# Reading a nanobody interface with an EthD domain protein

The starting design is a nanobody (VHH) whose binding loops, CDR1, CDR2 and CDR3, sit against a largely helical patch of a bacterial EthD domain-containing protein. All structures and binding effects described here come from computation, and none is an experimental observation.

Target sequence: MIKMVFCVKRKPSISETDFYNYWLDMHGPLVSSKVEDLGIKRYVQSHTKRADLGNTASSGRGMKQAAFDGLAEIWWDSFEHLETVLATEPGQIAGAILAEDEARFIDMEASTIFFTEEHEVVASD

Starting nanobody: QVQLVETGGGLVQPGGSLRLSCAASGFTISYHVMGWARQVPGKGLEWVSRIFPDGSTDYQDSVKGRFTISRDNAKSTVYLQMNSLKPEDTAVYYCAKGGGWLTGDKELWGQGTQVTVSS

The predicted pose of the binder on its target:
């Protein structure tokens, strides 16, 4: 499986409370409604918590980048599968809807997207 | 070569109506979020209305009930019917195509059409 990681920063014009509520309660169900059209196998939102802990760990290492407000993570079976669904009519339509909705609450200039292959070094259980 | 060309702007009295047209070429309009934005003198650019691939629509509060977005997929044309026009609706109106999700497809803007609401 492959994964897209969307490191998300909140638009400055939106309160923290309104941002997390919209992301989970409005955008989340919208993504869920497009899983068939986009071939999505798993979708996870990670909301930043205890910024004091993250700031301490980052500062202690001399890190200069600010924390993101969260991550959106989406899995597909393969890059070939992803490219195939994005080329279909239903995939293009679903993608356009998600892209427009993201622009309502995400600071795109402060956010980033990249793709990964996971390597499980320590398994749960 | 993808294009958006707006027409239908002009001078109109308060309470009047105009219909803006946006002719699209080089892509299928029903696959994208299409919309209208306006540049009000002395202010920034603001969204006015959107039409989504599924046909649903969205409006800025100040124009709800007065403006109607529609499209004709066969003619590759998006419309904005503007009724009960007010002086504060005076702006350059732009047609826009939303960008793609993960495909690198970019948003596209027309050149704009002037709407002036004045006595």

Residues are numbered sequentially along each chain, not by an antibody scheme. In CDR3, Trp101 lies in a hydrophobic pocket formed by the target's Leu38, Ile74, Trp76, Leu86, Gly95, Leu98 and Ala99, and hydrogen-bonds to target Glu102. The binder's Leu102 covers nonpolar surface next door.

In CDR1 and CDR2, Tyr31, Val33, Phe52 and Pro53 rest along the target's helical stretch from Glu89 to Glu100. Binder Arg50 forms a salt bridge with target Glu100, and binder Asp58 forms another with target Arg104.

Each step is made on the running best and compared with it. Swaps carry forward only if the variant ranks higher.

## The CDR3 loop

Step 1. The binder's Gly99 only grazes target Ala96 and Ala99. What does Gly99→Pro do?

Result: The swap is predicted to boost binding and enters the running best. Proline makes the same faint contacts, while binder Thr103 now rests on target Leu86. Because its ring restricts the backbone, proline may hold CDR3 in a shape that suits the pocket.

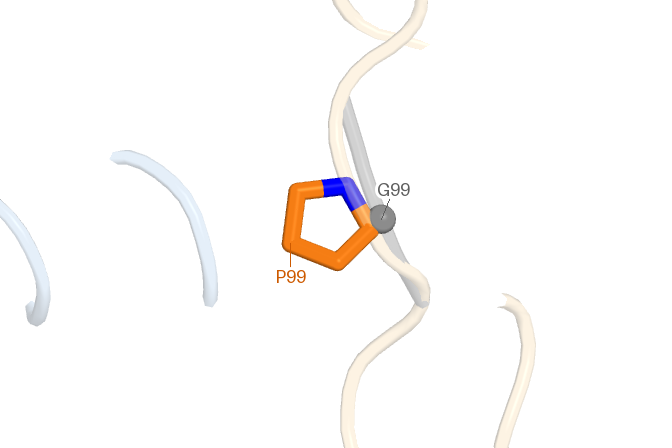
Gly99→Pro, with the old residue gray and the new one orange; target residues, blue in close-ups, are too distant to be drawn here. The close-ups each come from a single predicted structure, whose polar contacts are dashed; the text goes by what most predictions agree on, which may be fewer bonds.

Step 2. Next along the binder, Gly100 brushes target Ala99. How does Gly100→Arg fare?

Result: Predicted affinity is lower, so glycine stays. Arginine hydrogen-bonds to target Gln92 and leans on Ala96, and binder Pro99 and Leu102 gain contacts. However, binder Trp101, Tyr31 and Phe52 lose their respective contacts with target Leu86, Ile93 and Glu100. Making room for a side chain here seems to disturb the wider fit.

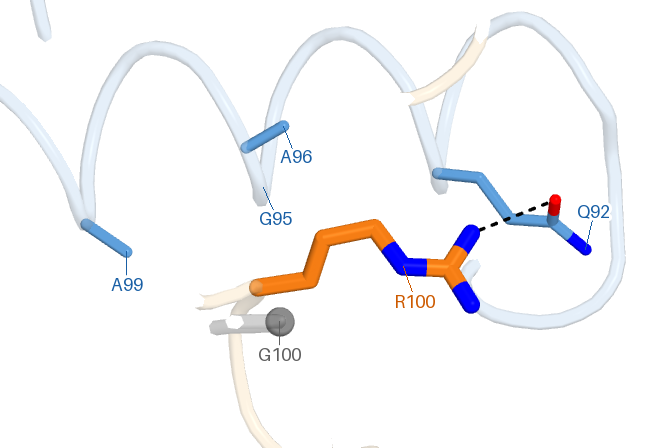
Gly100→Arg, with target Gln92, Gly95, Ala96 and Ala99.

Step 3. The binder's Leu102 sits against target Met4, Trp76 and Leu86. What follows from Leu102→Met?

Result: This variant ranks lower and is set aside. Methionine keeps target Met4 and Leu86 but trades Trp76 for Phe115. Binder Thr103 also leaves target Leu86, and binder Tyr31 shifts from target Ile93 to Gln92. Branched leucine probably fits this surface better than a longer, more flexible chain.

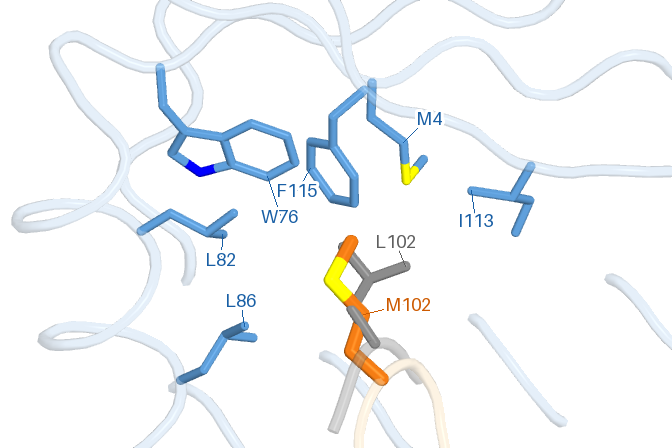
Leu102→Met, with target Met4, Trp76, Leu82, Leu86, Ile113 and Phe115.

## Along the target's helical stretch

Step 4. In CDR2, Phe52 lies against target Glu100. Does the added hydroxyl of Phe52→Tyr matter?

Result: Predicted affinity is about the same, and the running best stands. Tyrosine gives up the Glu100 contact and hydrogen-bonds to target Arg104, apparently an even trade.

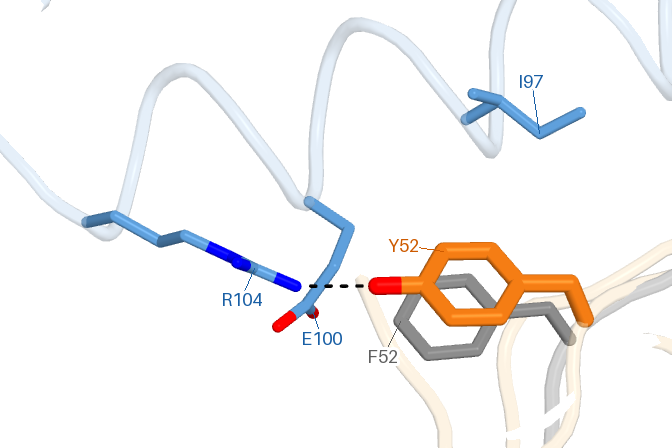
Phe52→Tyr, with target Ile97, Glu100 and Arg104.

Step 5. Back at binder Gly100, with its light touch on target Ala99, what happens with the compact, nonpolar Gly100→Val?

Result: The design ranks far lower and is dropped. It cannot be placed reliably on the target, so there are no new contacts to read. Valine branches right beside the backbone and may prevent a loop shape that glycine adopts easily.

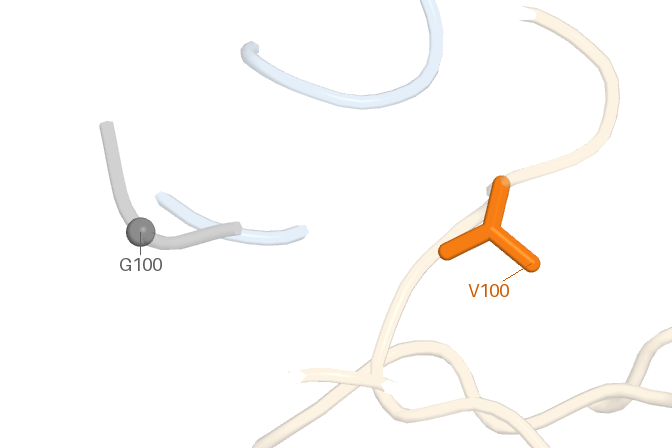
Gly100→Val laid onto the earlier design's pose, with no target residue near enough to draw.

Step 6. Phe52→Lys puts a positive charge where the binder's ring meets the negative target Glu100. How does the prediction respond?

Result: The ranking hardly moves, and lysine is not kept. It forms no salt bridge with Glu100 and lies near the positive target Arg104, while binder Asp58 ends up near Glu100. Placing a charge beside an opposite one does not ensure that they pair.

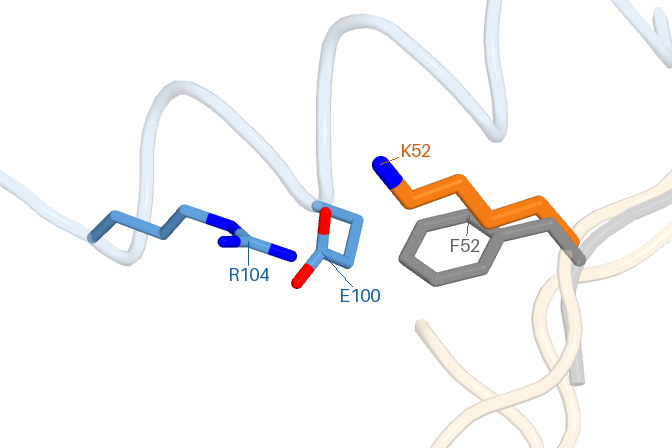
Phe52→Lys, with target Glu100 and Arg104.

Step 7. In CDR1, Val33 also contacts target Glu100. What comes of Val33→Thr, which keeps the shape but replaces a methyl with a hydroxyl?

Result: This swap is predicted to diminish binding sharply and is discarded. Threonine loses the Glu100 contact and only skims target Ala96. It may bring a polar group into the interface without a partner, though the contacts alone do not explain so large a drop.

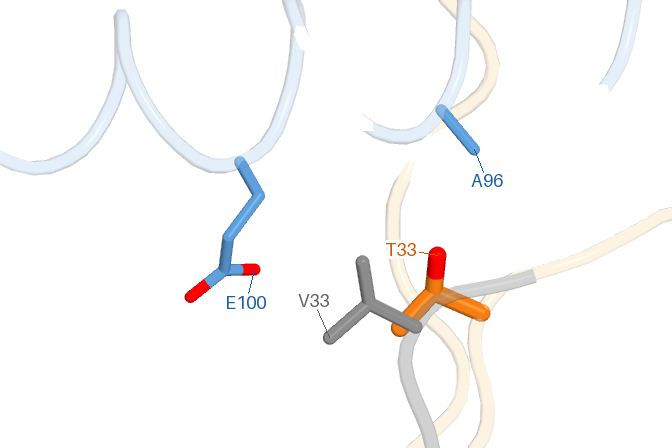
Val33→Thr, with target Ala96 and Glu100.

## The hydrophobic pocket and its surroundings

Step 8. Binder Asp58 pairs with target Arg104, and binder Trp101 fills the pocket while bonding to target Glu102. What is the effect of Asp58→Glu/Trp101→Leu?

Result: Predicted affinity is far lower, no dependable binding arrangement emerges, and neither swap is kept. Leucine lacks both the broad ring and the hydrogen-bond donor of tryptophan, which makes it the likelier cause, but this step cannot separate the two swaps.

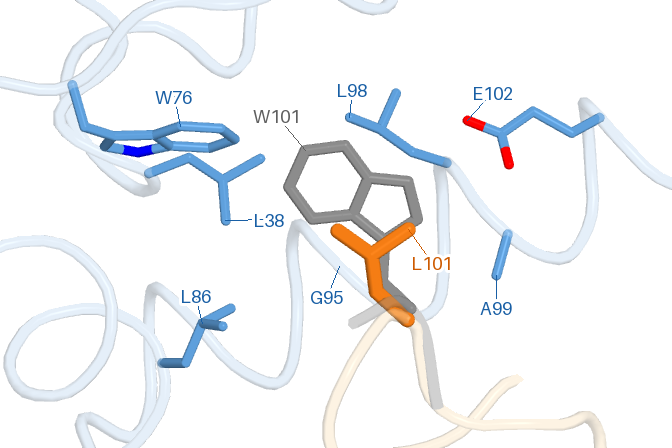
Trp101→Leu, with target Leu38, Trp76, Leu86, Gly95, Leu98, Ala99 and Glu102.

Step 9. How does Gly100→Ile do, adding a larger hydrophobic side chain where the binder just reaches target Ala99?

Result: It ranks far below the running best, with no trustworthy placement on the target, and glycine remains. Arginine, valine and isoleucine all lose ground here, which suggests that the loop needs glycine's small size or backbone freedom.

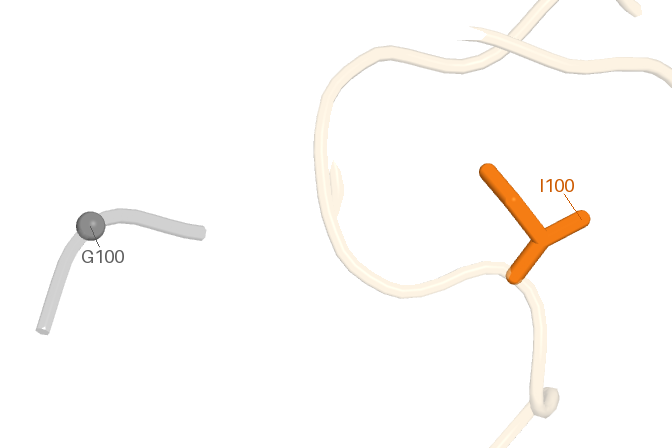
Gly100→Ile laid onto the earlier design's pose, with no target residue near enough to draw.

Step 10. The binder's Trp101 spans the pocket from target Leu38 and Ile74 to Leu98 and Glu102. What if Trp101→Thr supplies a small side chain that can also hydrogen-bond?

Result: The swap is predicted to diminish binding greatly, and tryptophan stays. The variant has no well-defined position on the target. This lone swap isolates the importance of Trp101: threonine is presumably too short and polar to fill the pocket.

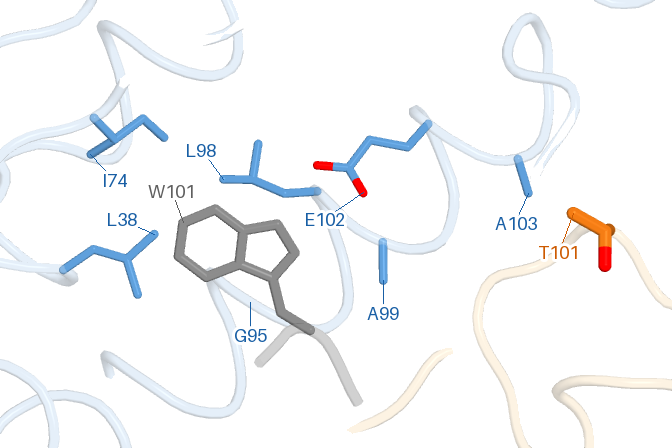
Trp101→Thr laid onto the earlier design's pose, with target Leu38, Ile74, Gly95, Leu98, Ala99, Glu102 and Ala103.

Step 11. Binder Val33 touches target Glu100, and binder Thr103 touches target Leu86. Where does Val33→Arg/Thr103→Ile land?

Result: The pair ranks much lower and is left behind. The modelled complex is too uncertain to show contacts. Arginine may be too long for the space at position 33, or isoleucine may unsettle CDR3, but neither is tested alone.

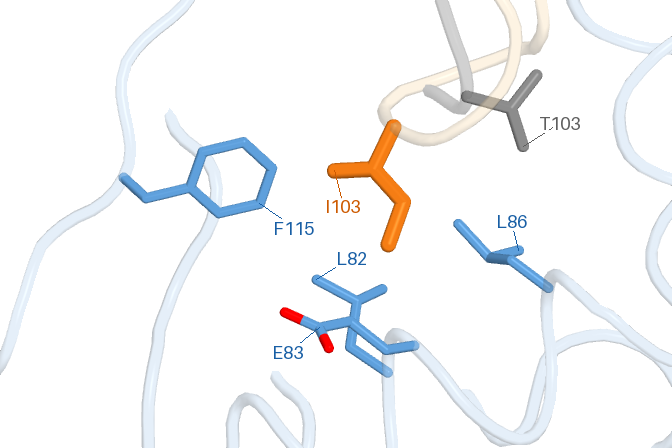
Thr103→Ile, with target Leu82, Glu83, Leu86 and Phe115.

## The CDR1 and CDR2 loops

Step 12. The binder's Tyr31 lies across target Glu89 and Ile93. What does exchanging its ring for an aliphatic chain, Tyr31→Leu, do?

Result: Predicted affinity is higher, and Leu31 joins Pro99 in the running best. Leucine touches the same target residues, so the gain is not explained by new partners. It may simply nest more comfortably against the nonpolar Ile93.

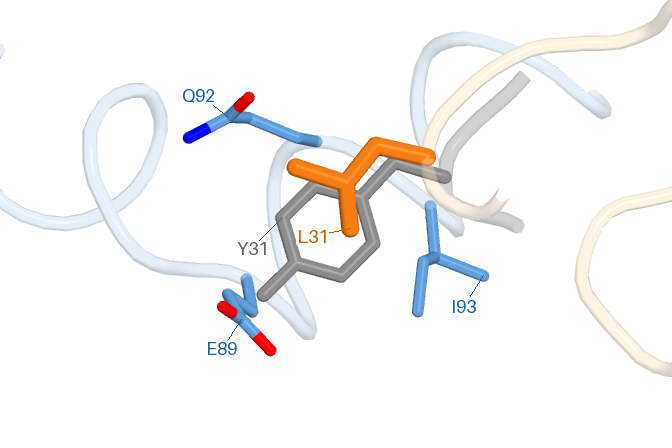
Tyr31→Leu, with target Glu89, Gln92 and Ile93.

Step 13. Binder Asp58 holds a salt bridge to target Arg104. Aromatic rings can also interact with arginine, so how does Asp58→Tyr compare?

Result: Tyrosine is predicted to diminish binding, and aspartate is retained. The ring makes only glancing contact with Arg104. Binder Arg50 is no longer close to that like charge, but this relief apparently does not repay the lost salt bridge.

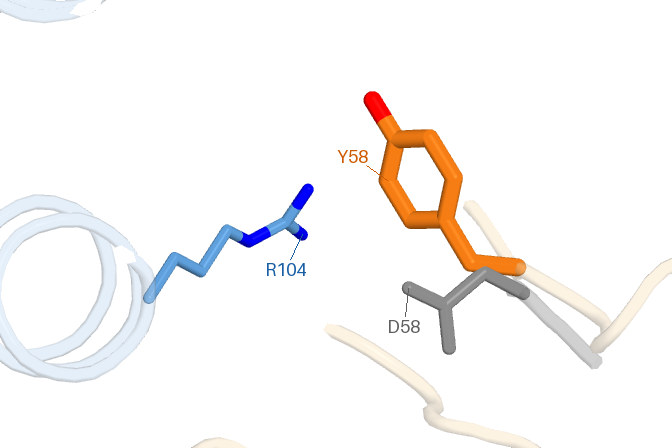
Asp58→Tyr, with target Arg104.

Step 14. The binder's Ser56 has no consistent contact with the target. Does adding a negative charge through Ser56→Asp make a difference?

Result: Predicted affinity is essentially unchanged, so serine stays. Aspartate finds no lasting partner either, probably because this position lies too far from the target.

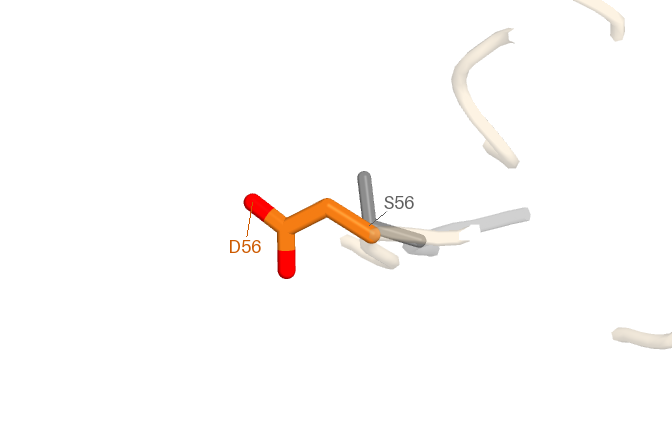
Ser56→Asp, with no target residue near enough to draw.

Step 15. The neighbouring binder residue, Thr57, likewise lacks a regular partner on the target. What about Thr57→Ile?

Result: The variant ranks about level with the running best and is not adopted. Isoleucine makes no stable target contact. Binder Asp54 comes to rest on target Ile97, without evident benefit.

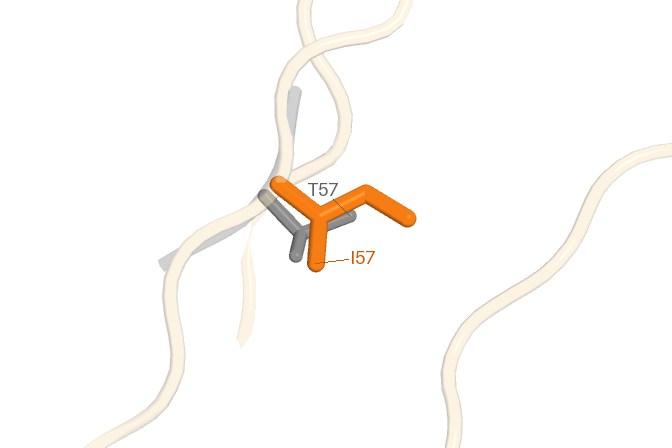
Thr57→Ile, with no target residue near enough to draw.

Step 16. In CDR1, His32 makes only faint contact with target Ala96. What does His32→Asn bring?

Result: The design ranks higher, and Asn32 is carried forward. Asparagine touches Ala96 just as lightly, so the contacts offer no explanation. An effect on the shape of CDR1 is one possibility.

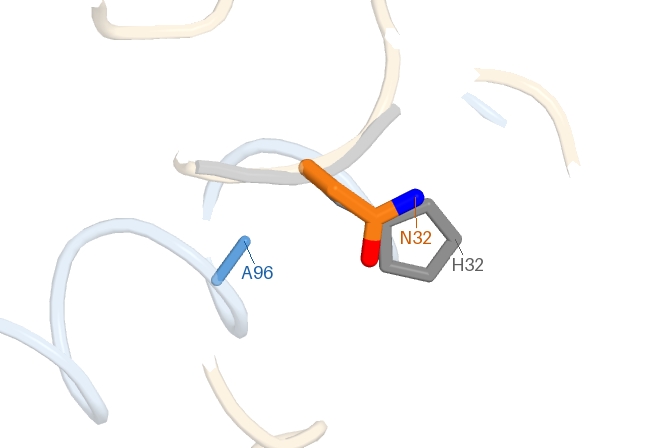
His32→Asn, with target Ala96.

Step 17. Binder Phe52 rests on target Glu100, and binder Trp101 occupies the pocket. What happens when Phe52→Ile/Trp101→Leu makes both aliphatic?

Result: Together the swaps are predicted to diminish binding severely, and the running best is unchanged. No credible bound position is found. The share due to Ile52 is unknown, but the outcome matches the other variants that remove Trp101.

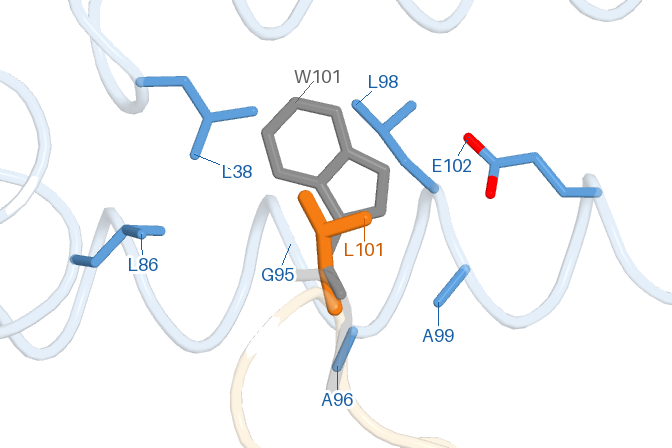
Trp101→Leu, with target Leu38, Leu86, Gly95, Ala96, Leu98, Ala99 and Glu102.

Step 18. In the running best, Val33 contacts target Ala96 and Glu100, and binder Phe52 also meets Glu100. How does Val33→Asn/Phe52→Leu turn out?

Result: Predicted affinity is higher, and both swaps are kept. Asn33 leaves Glu100 but stays against Ala96 and hydrogen-bonds to its backbone, while Leu52 touches target Ile97 as well as Glu100.

Nearby, binder Pro53 moves from target Ile97 to Ala96, and binder Asp54 takes up Ile97. Binder Arg50 is no longer near target Arg104, although binder Asp58 approaches the like-charged Glu100 and binder Leu102 loses target Leu86. Asparagine may satisfy its polar group where threonine could not, and leucine may suit the helix surface, but the credit belongs to the pair.

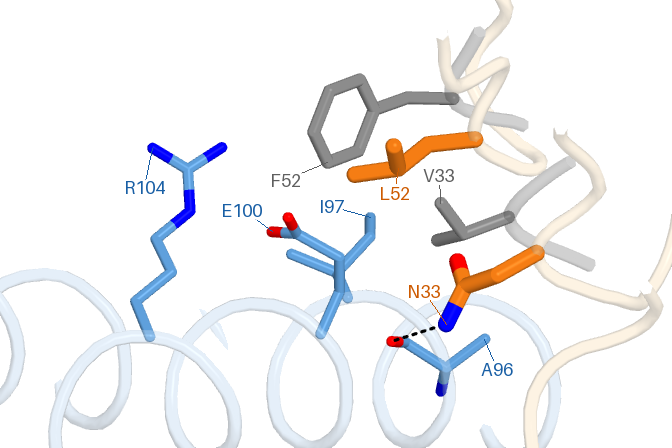
Val33→Asn/Phe52→Leu, with target Ala96, Ile97, Glu100 and Arg104.

## The whole interface

The best design overall carries Tyr31→Leu/His32→Asn/Val33→Asn/Phe52→Leu/Gly99→Pro. It ranks far higher than the starting design, and its interface is modelled with confidence.

Final nanobody: QVQLVETGGGLVQPGGSLRLSCAASGFTISLNNMGWARQVPGKGLEWVSRILPDGSTDYQDSVKGRFTISRDNAKSTVYLQMNSLKPEDTAVYYCAKGPGWLTGDKELWGQGTQVTVSS

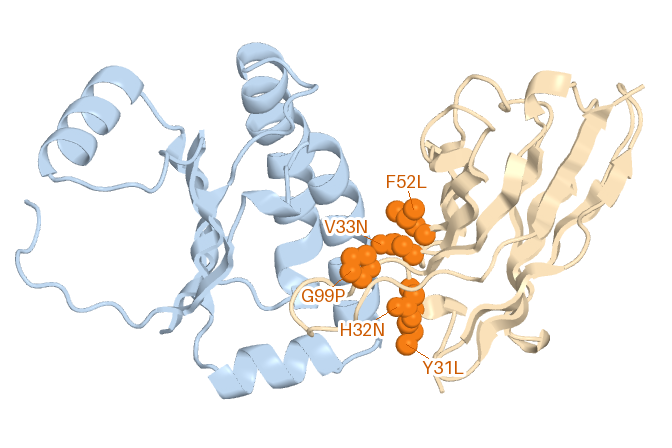
The final complex, with the target pale blue, the binder pale orange and the side chains that differ from the start as orange spheres.

Above all, the predictions favor a CDR3 that fills the target's hydrophobic pocket. Binder Trp101 supplies a large ring and a hydrogen bond to target Glu102. Beside it, leucine is preferred to methionine at binder position 102, against target Met4 and Trp76, while binder Thr103 covers target Leu86. Leading into these residues, the loop does best with proline at 99 and glycine at 100, so adjacent glycines need not be equally replaceable.

Along the target's helical stretch, the predictions favor medium-sized binder side chains: nonpolar Leu31 against target Glu89, Gln92 and Ile93, asparagine at binder position 32, and the combination of Asn33, bonded to the backbone of target Ala96, with Leu52 on target Ile97 and Glu100. Binder Asp58 is worth keeping for its salt bridge to target Arg104. Position 52 tolerates varied chemistry, and the swaps tried at binder positions 56 and 57 make little difference.

The binder changes to avoid, according to the predictions, are shrinking Trp101, adding a side chain at 100 (especially one branched beside the backbone), putting threonine at 33, pairing Arg33 with Ile103, and trading the charge at 58 for tyrosine's ring.